# Study guide: a nanobody against a bacterial cold shock domain protein

Target, a cold shock domain-containing protein from bacteria: MDKTAARGIVPGPSSGVIRSYTPQRPPFGGYITDDTSGKDLYVHKSAVVDAGVAGLEAGQRVTYSIVEDGFGGFKASGLAVGE

Starting binder, a nanobody: EVQLVESGGGLVQAGGSLRLSCAASGFTVSNSNMYWYRQAPGKEREWVAAIESGGDISYADSVKGRFTISRDNSKNTVYLQMNSLKPEDTAVYYCNVFRADDDGLYPFYWGQGTQVTVSS

Predicted starting complex, target first:
């Protein structure tokens, strides 16, 4: 039994609530409080643009896939608002 | 361990110039997103300039055309050249880095800051 996978960020489908979104200043995106892990997951503004969403507000509910970014980090991809 | 040490601050007359340095250790600046922020007394810390790992550079509107961010990878150092300084540029200037931690999350890492004071 792998105790870390049940509580940490893992790749794959997920959902959460927008904590913050600042596309015009660092981190040029925002953070999502991920439902499963409880951790704040980074989302880049390009993922928001690709979803066809004009912007995000704190408290909005989103679905996404958690993916590795090749820099040792995780980020949200495939974003959809309202689920 | 990540360390950022700012230097080059001081007192300068309006219209003058200063060059700030941010010496980094514990990571490589060329592979990282590096930012300058500033905080004036009684105000919130505000973003000033960014140089991202891919080389993209951006500035806050209030400093565009006057400030230039750059890096020297051989010295693992980021610079902020500040020209045409105004009294409203008076602040503590902070370097920071945005990079993944061991858990795959993206906290910010901050330096201790360097004071810039612009007299009229």
């Amino acid at each position: 039994m792998d105790k870390t996978a049940a509580r940490g960020i893992v790749p794959g489908p997920s959902s959460g609530v927008i904590r913050s979104y600042t596309p015009q200043r660092p981190p040029f995106g925002g953070y999502i409080t991920d439902d499963t892990s409880g951790k704040d997951l980074y989302v880049h503004k390009s993922a928001v643009v690709d979803a066809g969403v004009a912007g995000l507000e704190a408290g909005q509910r989103v679905t996404y896939s958690i993916v590795e970014d090749g820099f040792g980090g995780f980020k949200a991809s495939g974003l959809a608002v309202g689920e | 361990e990540v360390q950022l040490v700012e230097s080059g601050g001081g007192l300068v007359q309006a219209g003058g110039s200063l060059r700030l340095s941010c010496a980094a250790s514990g990571f490589t600046v060329s592979n990282s997103n590096m930012y300058w922020y500033r905080q004036a007394p009684g105000k919130e810390r505000e973003w000033v300039a960014a140089i991202e790992s891919g080389g993209d550079i951006s500035y806050a509107d209030s400093v565009k055309g006057r400030f230039t961010i750059s890096r020297d990878n051989s010295k693992n150092t980021v610079y902020l050249q500040m020209n045409s300084l105004k009294p409203e540029d008076t602040a503590v200037y902070y370097c920071n880095v945005f990079r993944a931690d061991d858990d795959g999350l993206y906290p910010f890492y901050w330096g201790q800051g360097t004071q810039v004071t612009v007299s009229s």

Residues are numbered sequentially along each chain as shown, not by an antibody scheme. Every structure here, and every gain, loss or tie in binding, is a computed estimate and not a laboratory measurement.

The site on the target combines a loop rich in proline and aromatic residues (Arg25, Pro26, Pro27, Phe28) with neighboring strands that offer Tyr31, Lys39, Tyr42, Asp69, Gly73 and Phe74. Ile9, on another loop, lies at the edge. In the starting model, the binder's CDR3 does most of the work. Its Phe98 packs against target Pro27 and Tyr42, Leu105 against Ile9 and Lys39, and Phe108 against Pro27. Its Tyr106 packs on Tyr42 and Gly73, hydrogen-bonds to Asp69, and makes a backbone hydrogen bond to Tyr31. Gly104 pairs backbone to backbone with Phe74. Outside CDR3, Tyr35, Trp47 and Glu52 meet the proline-aromatic loop.

In each question, the parent sequence is the best design so far, beginning with the starting binder.

1. Q: After tryptophan in place of Phe98, glutamine in place of Tyr106 and aspartate in place of Phe108, all in CDR3, does the binder bind the target more or less avidly?
A: Less avidly, it seems; the predicted loss is plain, and the parent sequence stays. Trp98 still packs on target Tyr42 but trades Pro27 for His44. Gln106 loses all the dependable contacts Tyr106 had, and Asp108 no longer packs on Pro27. The whole binder also sits differently, so the three mutations can't be judged separately. Losing two aromatic side chains at once probably contributes.

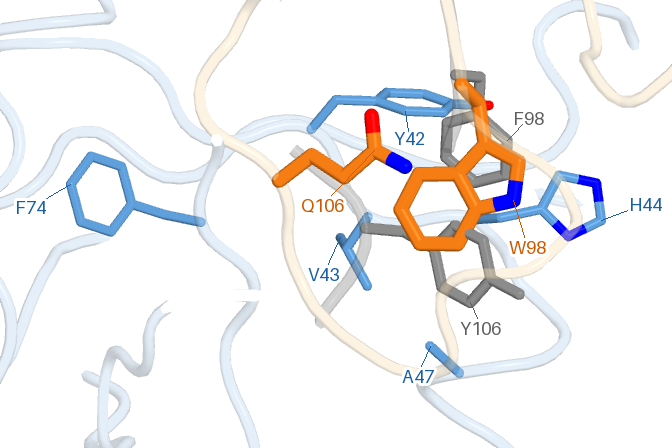
Close-up of tryptophan in place of Phe98 and glutamine in place of Tyr106, with the old side chains in gray, the new ones in orange and target residues, including Tyr42, His44 and Phe74, in blue; the old binder is laid onto the new pose. Only one of the repeated predictions is pictured each time, with dashes for its possible hydrogen bonds; the text follows the consensus of the predictions, so the two can differ.

2. Q: Is phenylalanine in place of Leu105, in CDR3, harmful or helpful?
A: Harmful, apparently, with a plain predicted drop, so the parent sequence is kept. Yet the contacts look the same: Leu105 packs on target Ile9 and Lys39, and so does Phe105. The contact pattern therefore doesn't explain the result. One possibility is that the larger ring fits less comfortably in the same place.

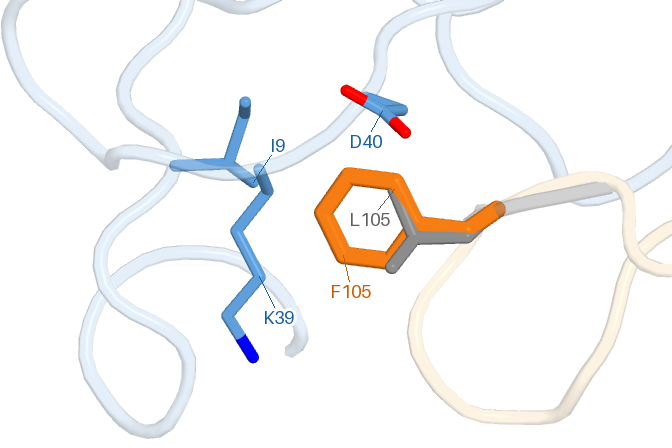
Close-up of phenylalanine in place of Leu105, with target residues Ile9, Lys39 and Asp40.

3. Q: Does the variant with arginine in place of Ser30 (CDR1), glycine in place of Ala50 (CDR2) and methionine in place of Phe98 (CDR3) lose affinity for the target?
A: No, it is predicted to gain affinity, plainly, and it becomes the new parent sequence. The contacts say little about why. Met98 packs on target Pro27 and Tyr42 just as Phe98 did. Neither Ser30 nor Arg30 holds a dependable contact, and Ala50 only grazed Phe28, a touch that Gly50 gives up. Elsewhere, the binder's Tyr106 now also packs on target Asp69. Which mutation brings the gain remains open.

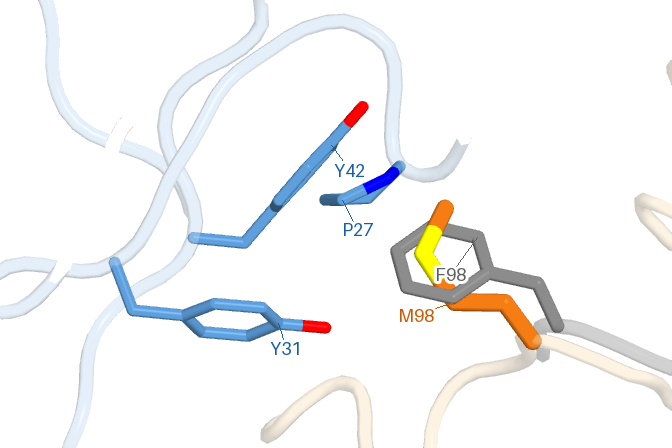
Close-up of methionine in place of Phe98, with target residues Pro27, Tyr31 and Tyr42.

4. Q: Can I order phenylalanine in place of Met98 together with arginine in place of Leu105, both in CDR3, without worrying about losing binding?
A: No, binding likely drops, and by a large margin; the parent sequence stands. Phe98 keeps target Pro27 and Tyr42 and adds Tyr31, so its own contacts give no sign of trouble. Arg105 still packs on Ile9 and Lys39, but it brings a positive charge close to the positive Lys39. That repulsion is a likely contributor, though the pair was changed together. Binder Tyr37 also loses its packing on target Pro26.

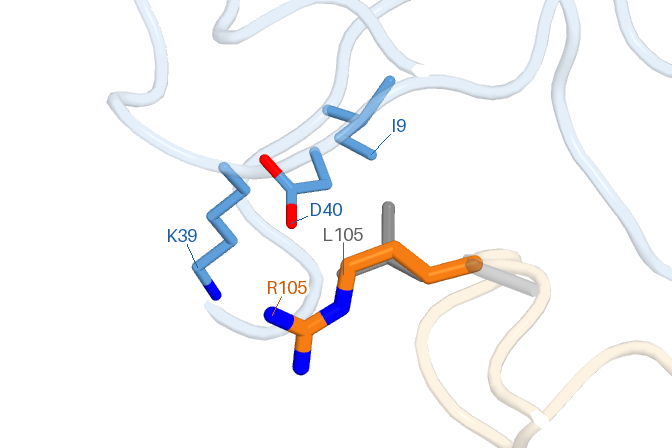
Close-up of arginine in place of Leu105, with target residues Ile9, Lys39 and Asp40.

5. Q: Is it true that aspartate in place of Tyr106, in CDR3, would leave binding to the target unaffected?
A: No, binding would drop, and the predicted fall is large; the parent sequence is retained. Tyr106 packs on target Tyr42, Asp69 and Gly73, hydrogen-bonds to Asp69, and makes a backbone hydrogen bond to Tyr31. With Asp106, the model gives no trustworthy arrangement, so its contacts can't be read. A short, negative side chain is probably a poor substitute for a large aromatic one, especially near the negative Asp69.

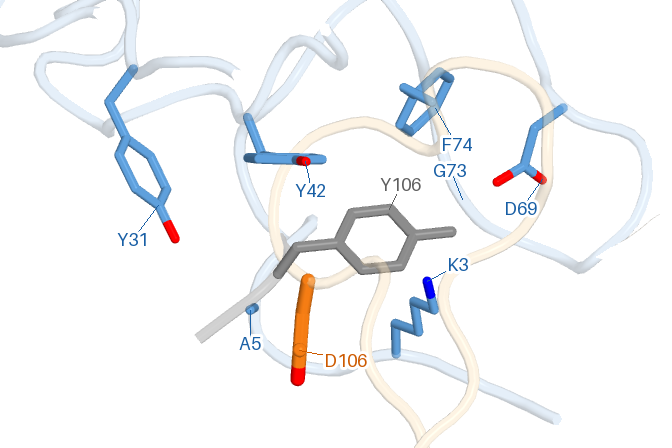
Close-up of aspartate in place of Tyr106, with target residues including Tyr31, Tyr42, Asp69 and Gly73.

6. Q: After lysine in place of Pro107, in CDR3, does the binder bind the target more or less avidly?
A: More avidly, it seems; the predicted gain is plain, and this variant becomes the parent sequence. Pro107 has no dependable contact, and Lys107 merely grazes target Tyr31. Next door, the binder's Tyr106 picks up packing on Lys75, while Ala100 loses its packing on Gly72. The benefit may therefore be indirect, through Tyr106, but the contacts don't settle it.

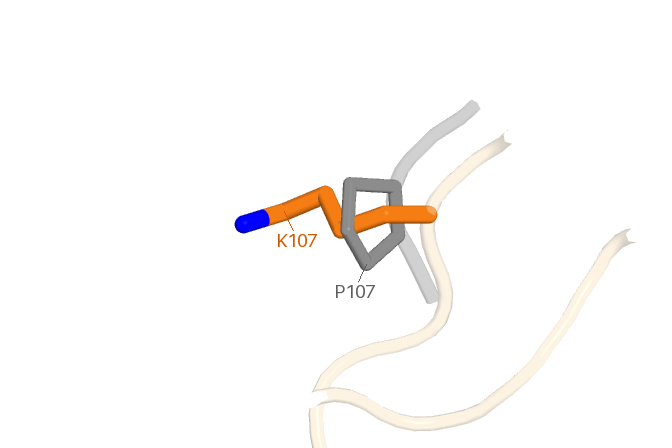
Close-up of lysine in place of Pro107; no target residue is close enough to be drawn.

7. Q: Is proline in place of Phe108, near the end of CDR3, harmful or helpful?
A: Harmful, apparently, with a plain predicted loss, so the parent sequence is unchanged. Phe108 packs on target Pro26 and Pro27, whereas Pro108 makes no lasting contact. The binder's Met98 also loses its packing on Pro27 and Tyr42. The smaller side chain probably gives up greasy surface that the target's prolines had covered.

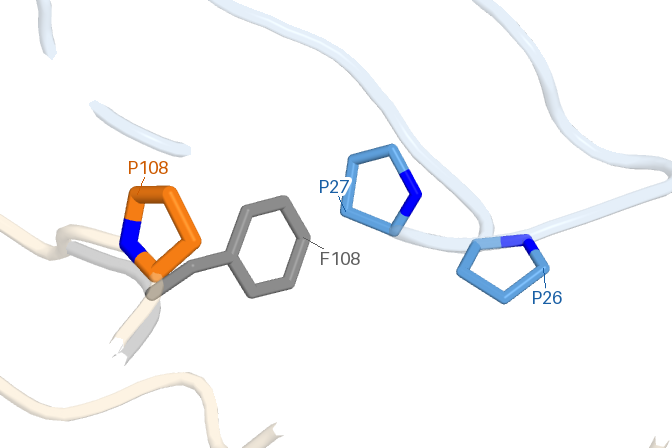
Close-up of proline in place of Phe108, with target residues Pro26 and Pro27.

8. Q: Does the variant with tyrosine in place of Asn31 (CDR1) and phenylalanine in place of Met98 (CDR3) lose affinity for the target?
A: No, it is predicted to gain affinity, plainly, and it takes over as the parent sequence. Phe98 keeps Met98's packing on target Pro27 and Tyr42 and adds target Tyr31. By contrast, the binder's Asn31 packs on target Phe71, and its replacement Tyr31 has no dependable contact. The wider aromatic contact at position 98 may help, but the two mutations arrive together and the credit can't be assigned.

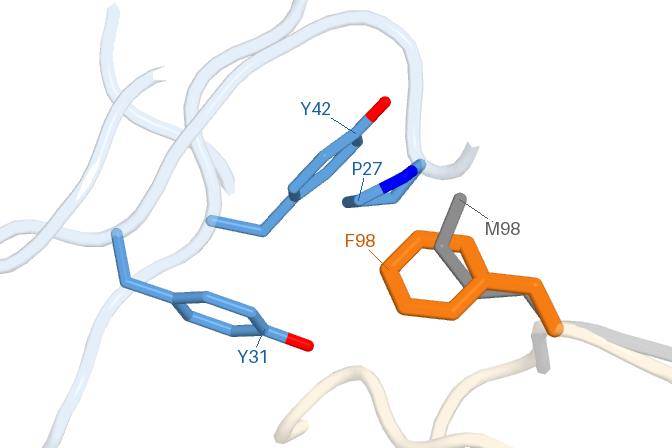
Close-up of phenylalanine in place of Met98, with target residues Pro27, Tyr31 and Tyr42.

9. Q: Can I order phenylalanine in place of Leu105, now in this newer parent sequence, without worrying about losing binding?
A: No, binding likely drops, again plainly, and the parent sequence remains. As in the earlier background, both side chains pack on target Ile9 and Lys39. The binder's Glu52 even gains a hydrogen bond to His44, which evidently isn't enough in the prediction. The contacts leave the loss unexplained, though a tight fit around leucine would be consistent with both tests.

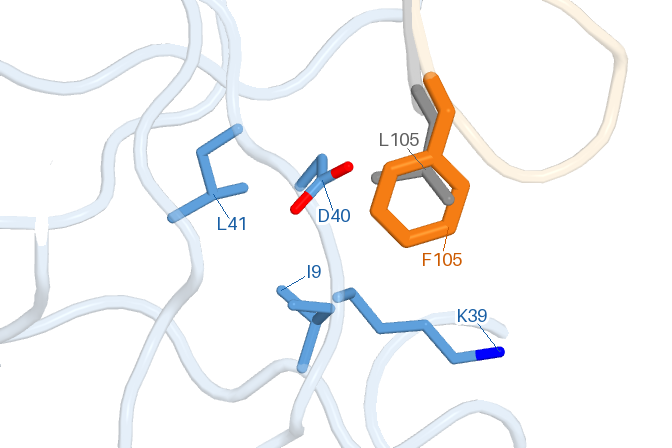
Close-up of phenylalanine in place of Leu105, with target residues Ile9, Lys39, Asp40 and Leu41.

10. Q: Is it true that asparagine in place of Phe98, in CDR3, would leave binding to the target unaffected?
A: No, binding would drop, with a large predicted loss; the parent sequence holds. Phe98 packs on target Pro27, Tyr31 and Tyr42, while Asn98 only brushes the same three. A new hydrogen bond from the binder's Glu52 to His44 doesn't make up for it. A small polar side chain likely suits this proline and tyrosine surface poorly.

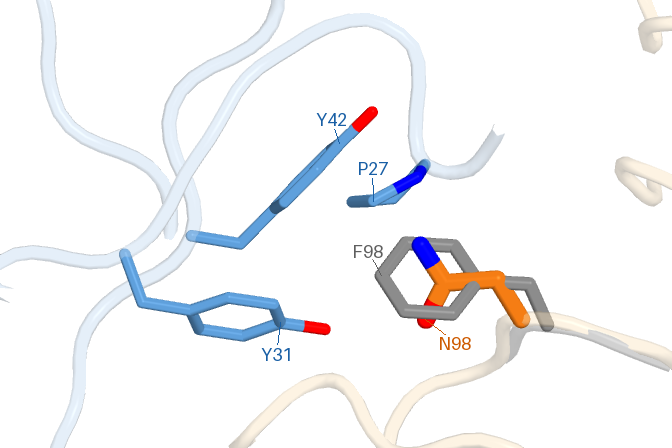
Close-up of asparagine in place of Phe98, with target residues Pro27, Tyr31 and Tyr42.

11. Q: After leucine in place of Phe98, arginine in place of Leu105 and histidine in place of Phe108, all in CDR3, does the binder bind the target more or less avidly?
A: Less avidly, it seems, and by a large predicted margin, so the parent sequence is kept. Leu98 holds target Pro27 and Tyr42 but loses Tyr31. Arg105 packs as Leu105 did, but with its positive charge near Lys39. His108 gives up Phe108's packing on Pro26 and Pro27 for faint touches on Pro27 and Tyr31. New contacts from the binder's Tyr31 to Phe71 and from Glu52 to His44 don't rescue it. Lost greasy packing and charge repulsion may both matter, in unknown shares.

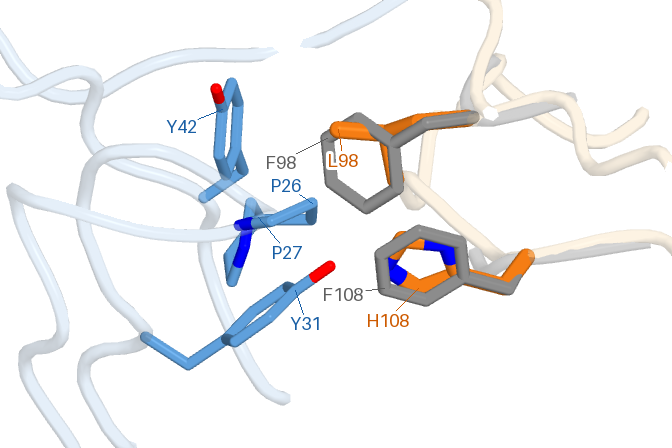
Close-up of leucine in place of Phe98 and histidine in place of Phe108, with target residues Pro26, Pro27, Tyr31 and Tyr42.

12. Q: Is glutamate in place of Phe108, in CDR3, harmful or helpful?
A: Harmful, apparently; the predicted loss is plain and the parent sequence stays. Phe108 packs on target Pro26 and Pro27, and Glu108 keeps neither contact. A charged side chain probably prefers water to a pair of prolines, so the aromatic cover is lost.

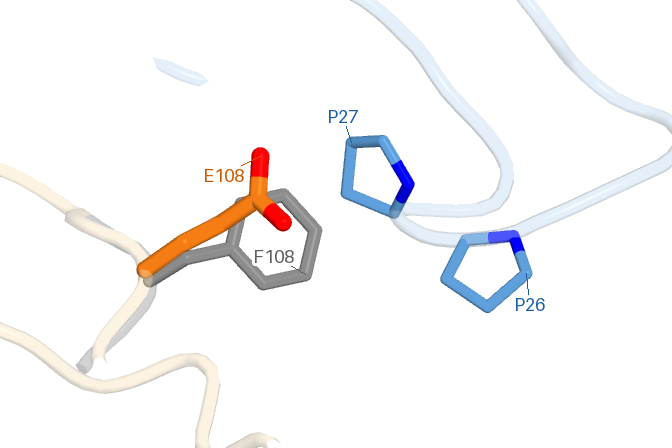
Close-up of glutamate in place of Phe108, with target residues Pro26 and Pro27.

13. Q: Does the variant with tryptophan in place of Tyr35 (CDR1) and aspartate in place of Leu105 (CDR3) lose affinity for the target?
A: Yes, affinity is predicted to be lost, and heavily; the parent sequence is unchanged. On paper, the contacts look attractive. Trp35 keeps target Pro26 and Phe28 and adds Pro27, Asp105 forms a salt bridge with Lys39, and the binder's Glu52 hydrogen-bonds to His44. What goes missing is Leu105's packing on Ile9 and Lys39. That loss may outweigh the salt bridge, but the paired change leaves the cause uncertain.

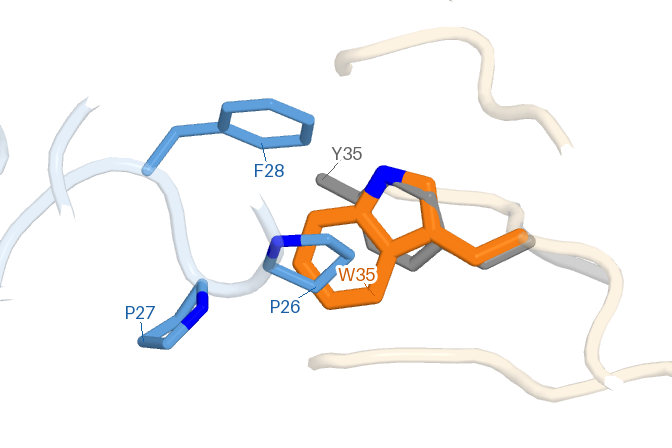
Close-up of tryptophan in place of Tyr35, with target residues Pro26, Pro27 and Phe28.

14. Q: Can I order arginine in place of Tyr106, in CDR3, without worrying about losing binding?
A: No, binding likely drops, plainly, so the parent sequence stands. Arg106 keeps the backbone hydrogen bond to target Tyr31 and the packing on Tyr42, and it forms a salt bridge with Asp69. It loses Tyr106's packing on Gly73 and Lys75. The opposite charge is apparently not a full replacement for the broad aromatic surface.

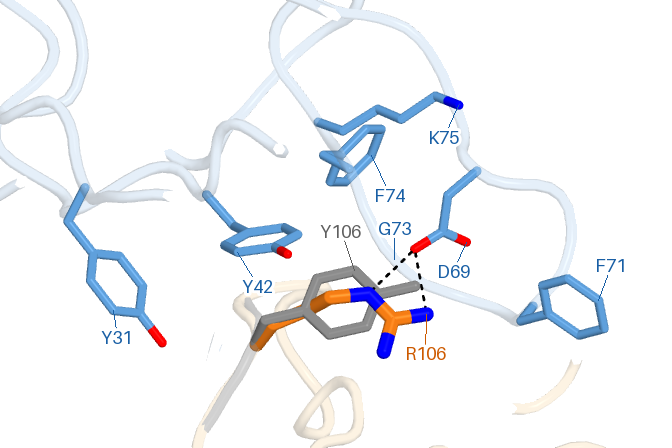
Close-up of arginine in place of Tyr106, with target residues including Tyr31, Tyr42, Asp69, Gly73 and Lys75.

15. Q: Is it true that isoleucine in place of Gly104 and methionine in place of Tyr106, both in CDR3, would leave binding to the target unaffected?
A: No, binding would drop, with a large predicted loss; the parent sequence is retained. Gly104's backbone pairing with target Phe74 disappears, and Ile104 packs on Gly73 and Phe74 instead. Met106 keeps the backbone hydrogen bond to Tyr31 and the packing on Tyr42, but loses every contact with Asp69, Gly73 and Lys75. The binder also shifts. Lost hydrogen bonding is a reasonable suspect, though neither mutation can be blamed alone.

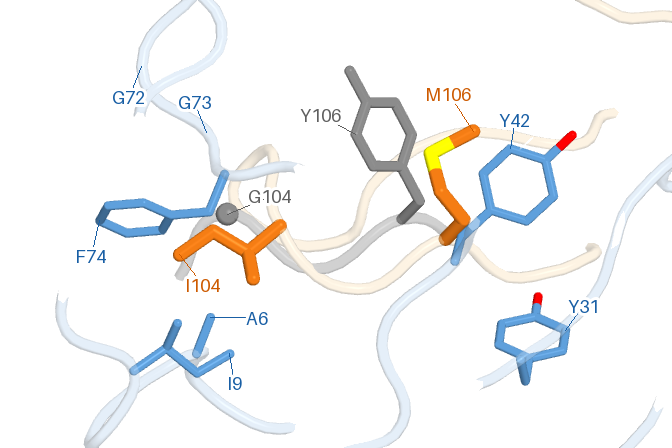
Close-up of isoleucine in place of Gly104 and methionine in place of Tyr106, with target residues including Ile9, Tyr31, Tyr42, Gly73 and Phe74.

16. Q: After glutamine in place of Tyr106, this time as the only mutation, does the binder bind the target more or less avidly?
A: Less avidly, it seems; the predicted loss is plain, and the parent sequence remains. Gln106 preserves the backbone hydrogen bond to target Tyr31, the packing on Tyr42 and the hydrogen bond to Asp69. It loses the packing on Asp69, Gly73 and Lys75. Polarity alone is apparently not enough here, and the missing aromatic bulk probably counts.

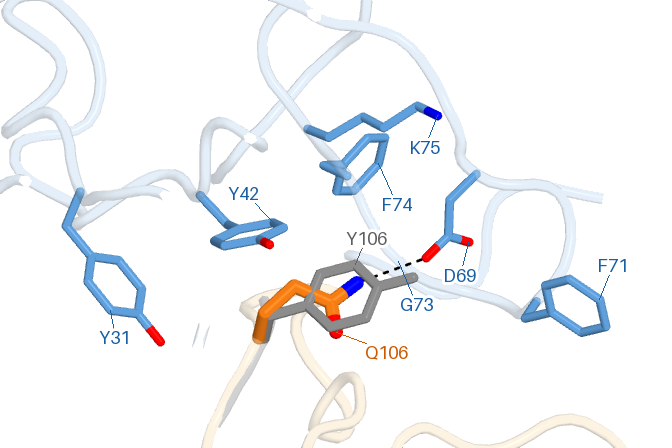
Close-up of glutamine in place of Tyr106, with target residues including Tyr31, Tyr42, Asp69, Gly73 and Lys75.

17. Q: Is leucine in place of Lys107, in CDR3, harmful or helpful?
A: Neither, apparently; predicted binding is about the same, and the parent sequence is kept. Lys107 and Leu107 each do no more than graze target Tyr31. With so little contact, the position is probably indifferent to this exchange of a charged side chain for a greasy one.

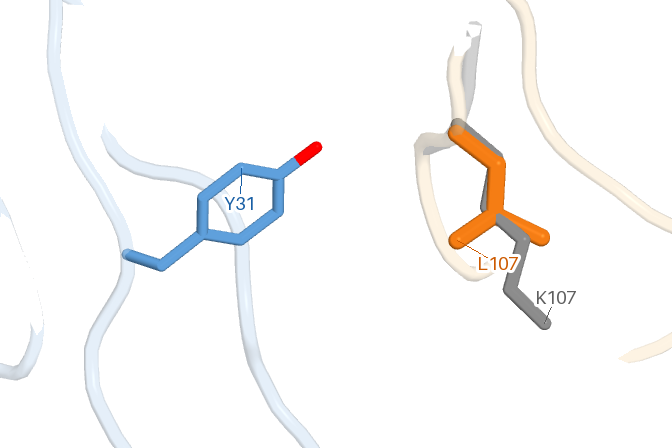
Close-up of leucine in place of Lys107, with target residue Tyr31.

18. Q: Does the variant with alanine in place of Phe98, in CDR3, lose affinity for the target?
A: Yes, affinity is predicted to be lost, by a large margin, and the parent sequence stays. Phe98 packs on target Pro27, Tyr31 and Tyr42. With Ala98, the model offers no reliable arrangement, so the new contacts can't be described. Alanine is probably too small to cover that surface.

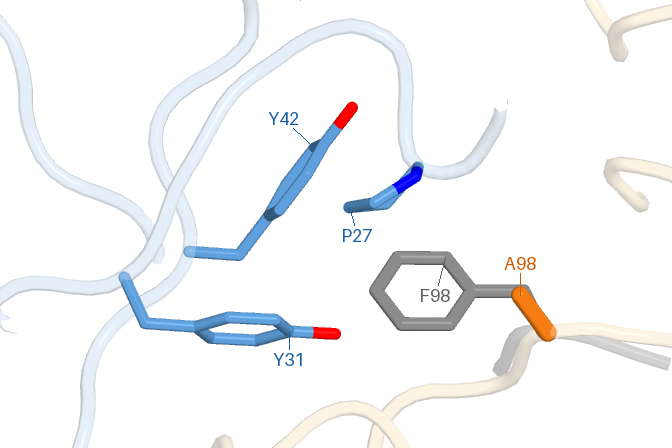
Close-up of alanine in place of Phe98, with target residues Pro27, Tyr31 and Tyr42.

The best design overall is the variant from question 8, and its predicted binding is far better than that of the starting binder: EVQLVESGGGLVQAGGSLRLSCAASGFTVRYSNMYWYRQAPGKEREWVAGIESGGDISYADSVKGRFTISRDNSKNTVYLQMNSLKPEDTAVYYCNVFRADDDGLYKFYWGQGTQVTVSS

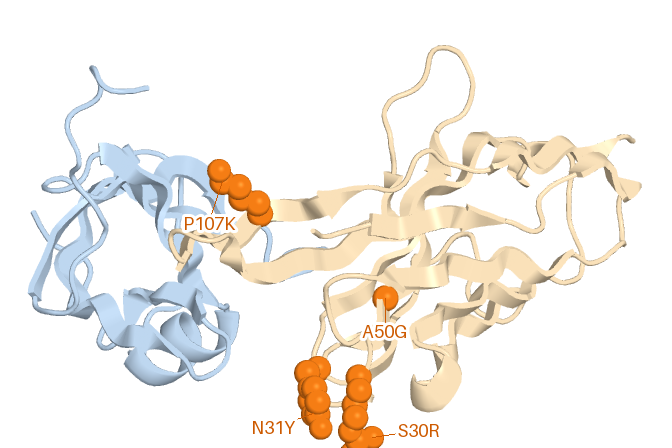
The whole final complex, with the target in pale blue, the binder in pale orange, and the side chains that differ from the start shown as orange spheres.

What does this target want from a binder? It differs from the start by Arg30, Tyr31, Gly50 and Lys107; position 98 has returned to phenylalanine. None of the four new side chains has more than a faint contact with the target, so the contacts don't fully explain the predicted gain.

The predictions favor a largely greasy, aromatic CDR3. Position 98 wants a large greasy side chain against target Pro27, Tyr31 and Tyr42. Phenylalanine serves well and methionine appears in an improved variant, but asparagine and alanine are strongly disfavored. Phenylalanine and methionine were never compared alone. Position 108 wants phenylalanine over Pro26 and Pro27; proline and glutamate both cost predicted binding.

Position 106 wants tyrosine, which combines aromatic packing with hydrogen bonding to Asp69. Glutamine and arginine keep part of that and still fall short, and aspartate fares much worse. Position 105 wants leucine beside Ile9 and Lys39. Phenylalanine loses in both backgrounds, while arginine and aspartate appear only in heavily weakened combinations, so charge there is best avoided, with some doubt.

Gly104, which pairs with Phe74 through its backbone, is worth keeping, though its only replacement came with another mutation. Tyr35, Trp47 and Glu52 complete the contact with the proline-aromatic loop; Tyr35 was changed only in company, and the other two not at all. Position 107 is a freer choice, since lysine and leucine are predicted to do equally well. The broader lesson is that a new salt bridge or hydrogen bond, in these predictions, doesn't make up for lost packing.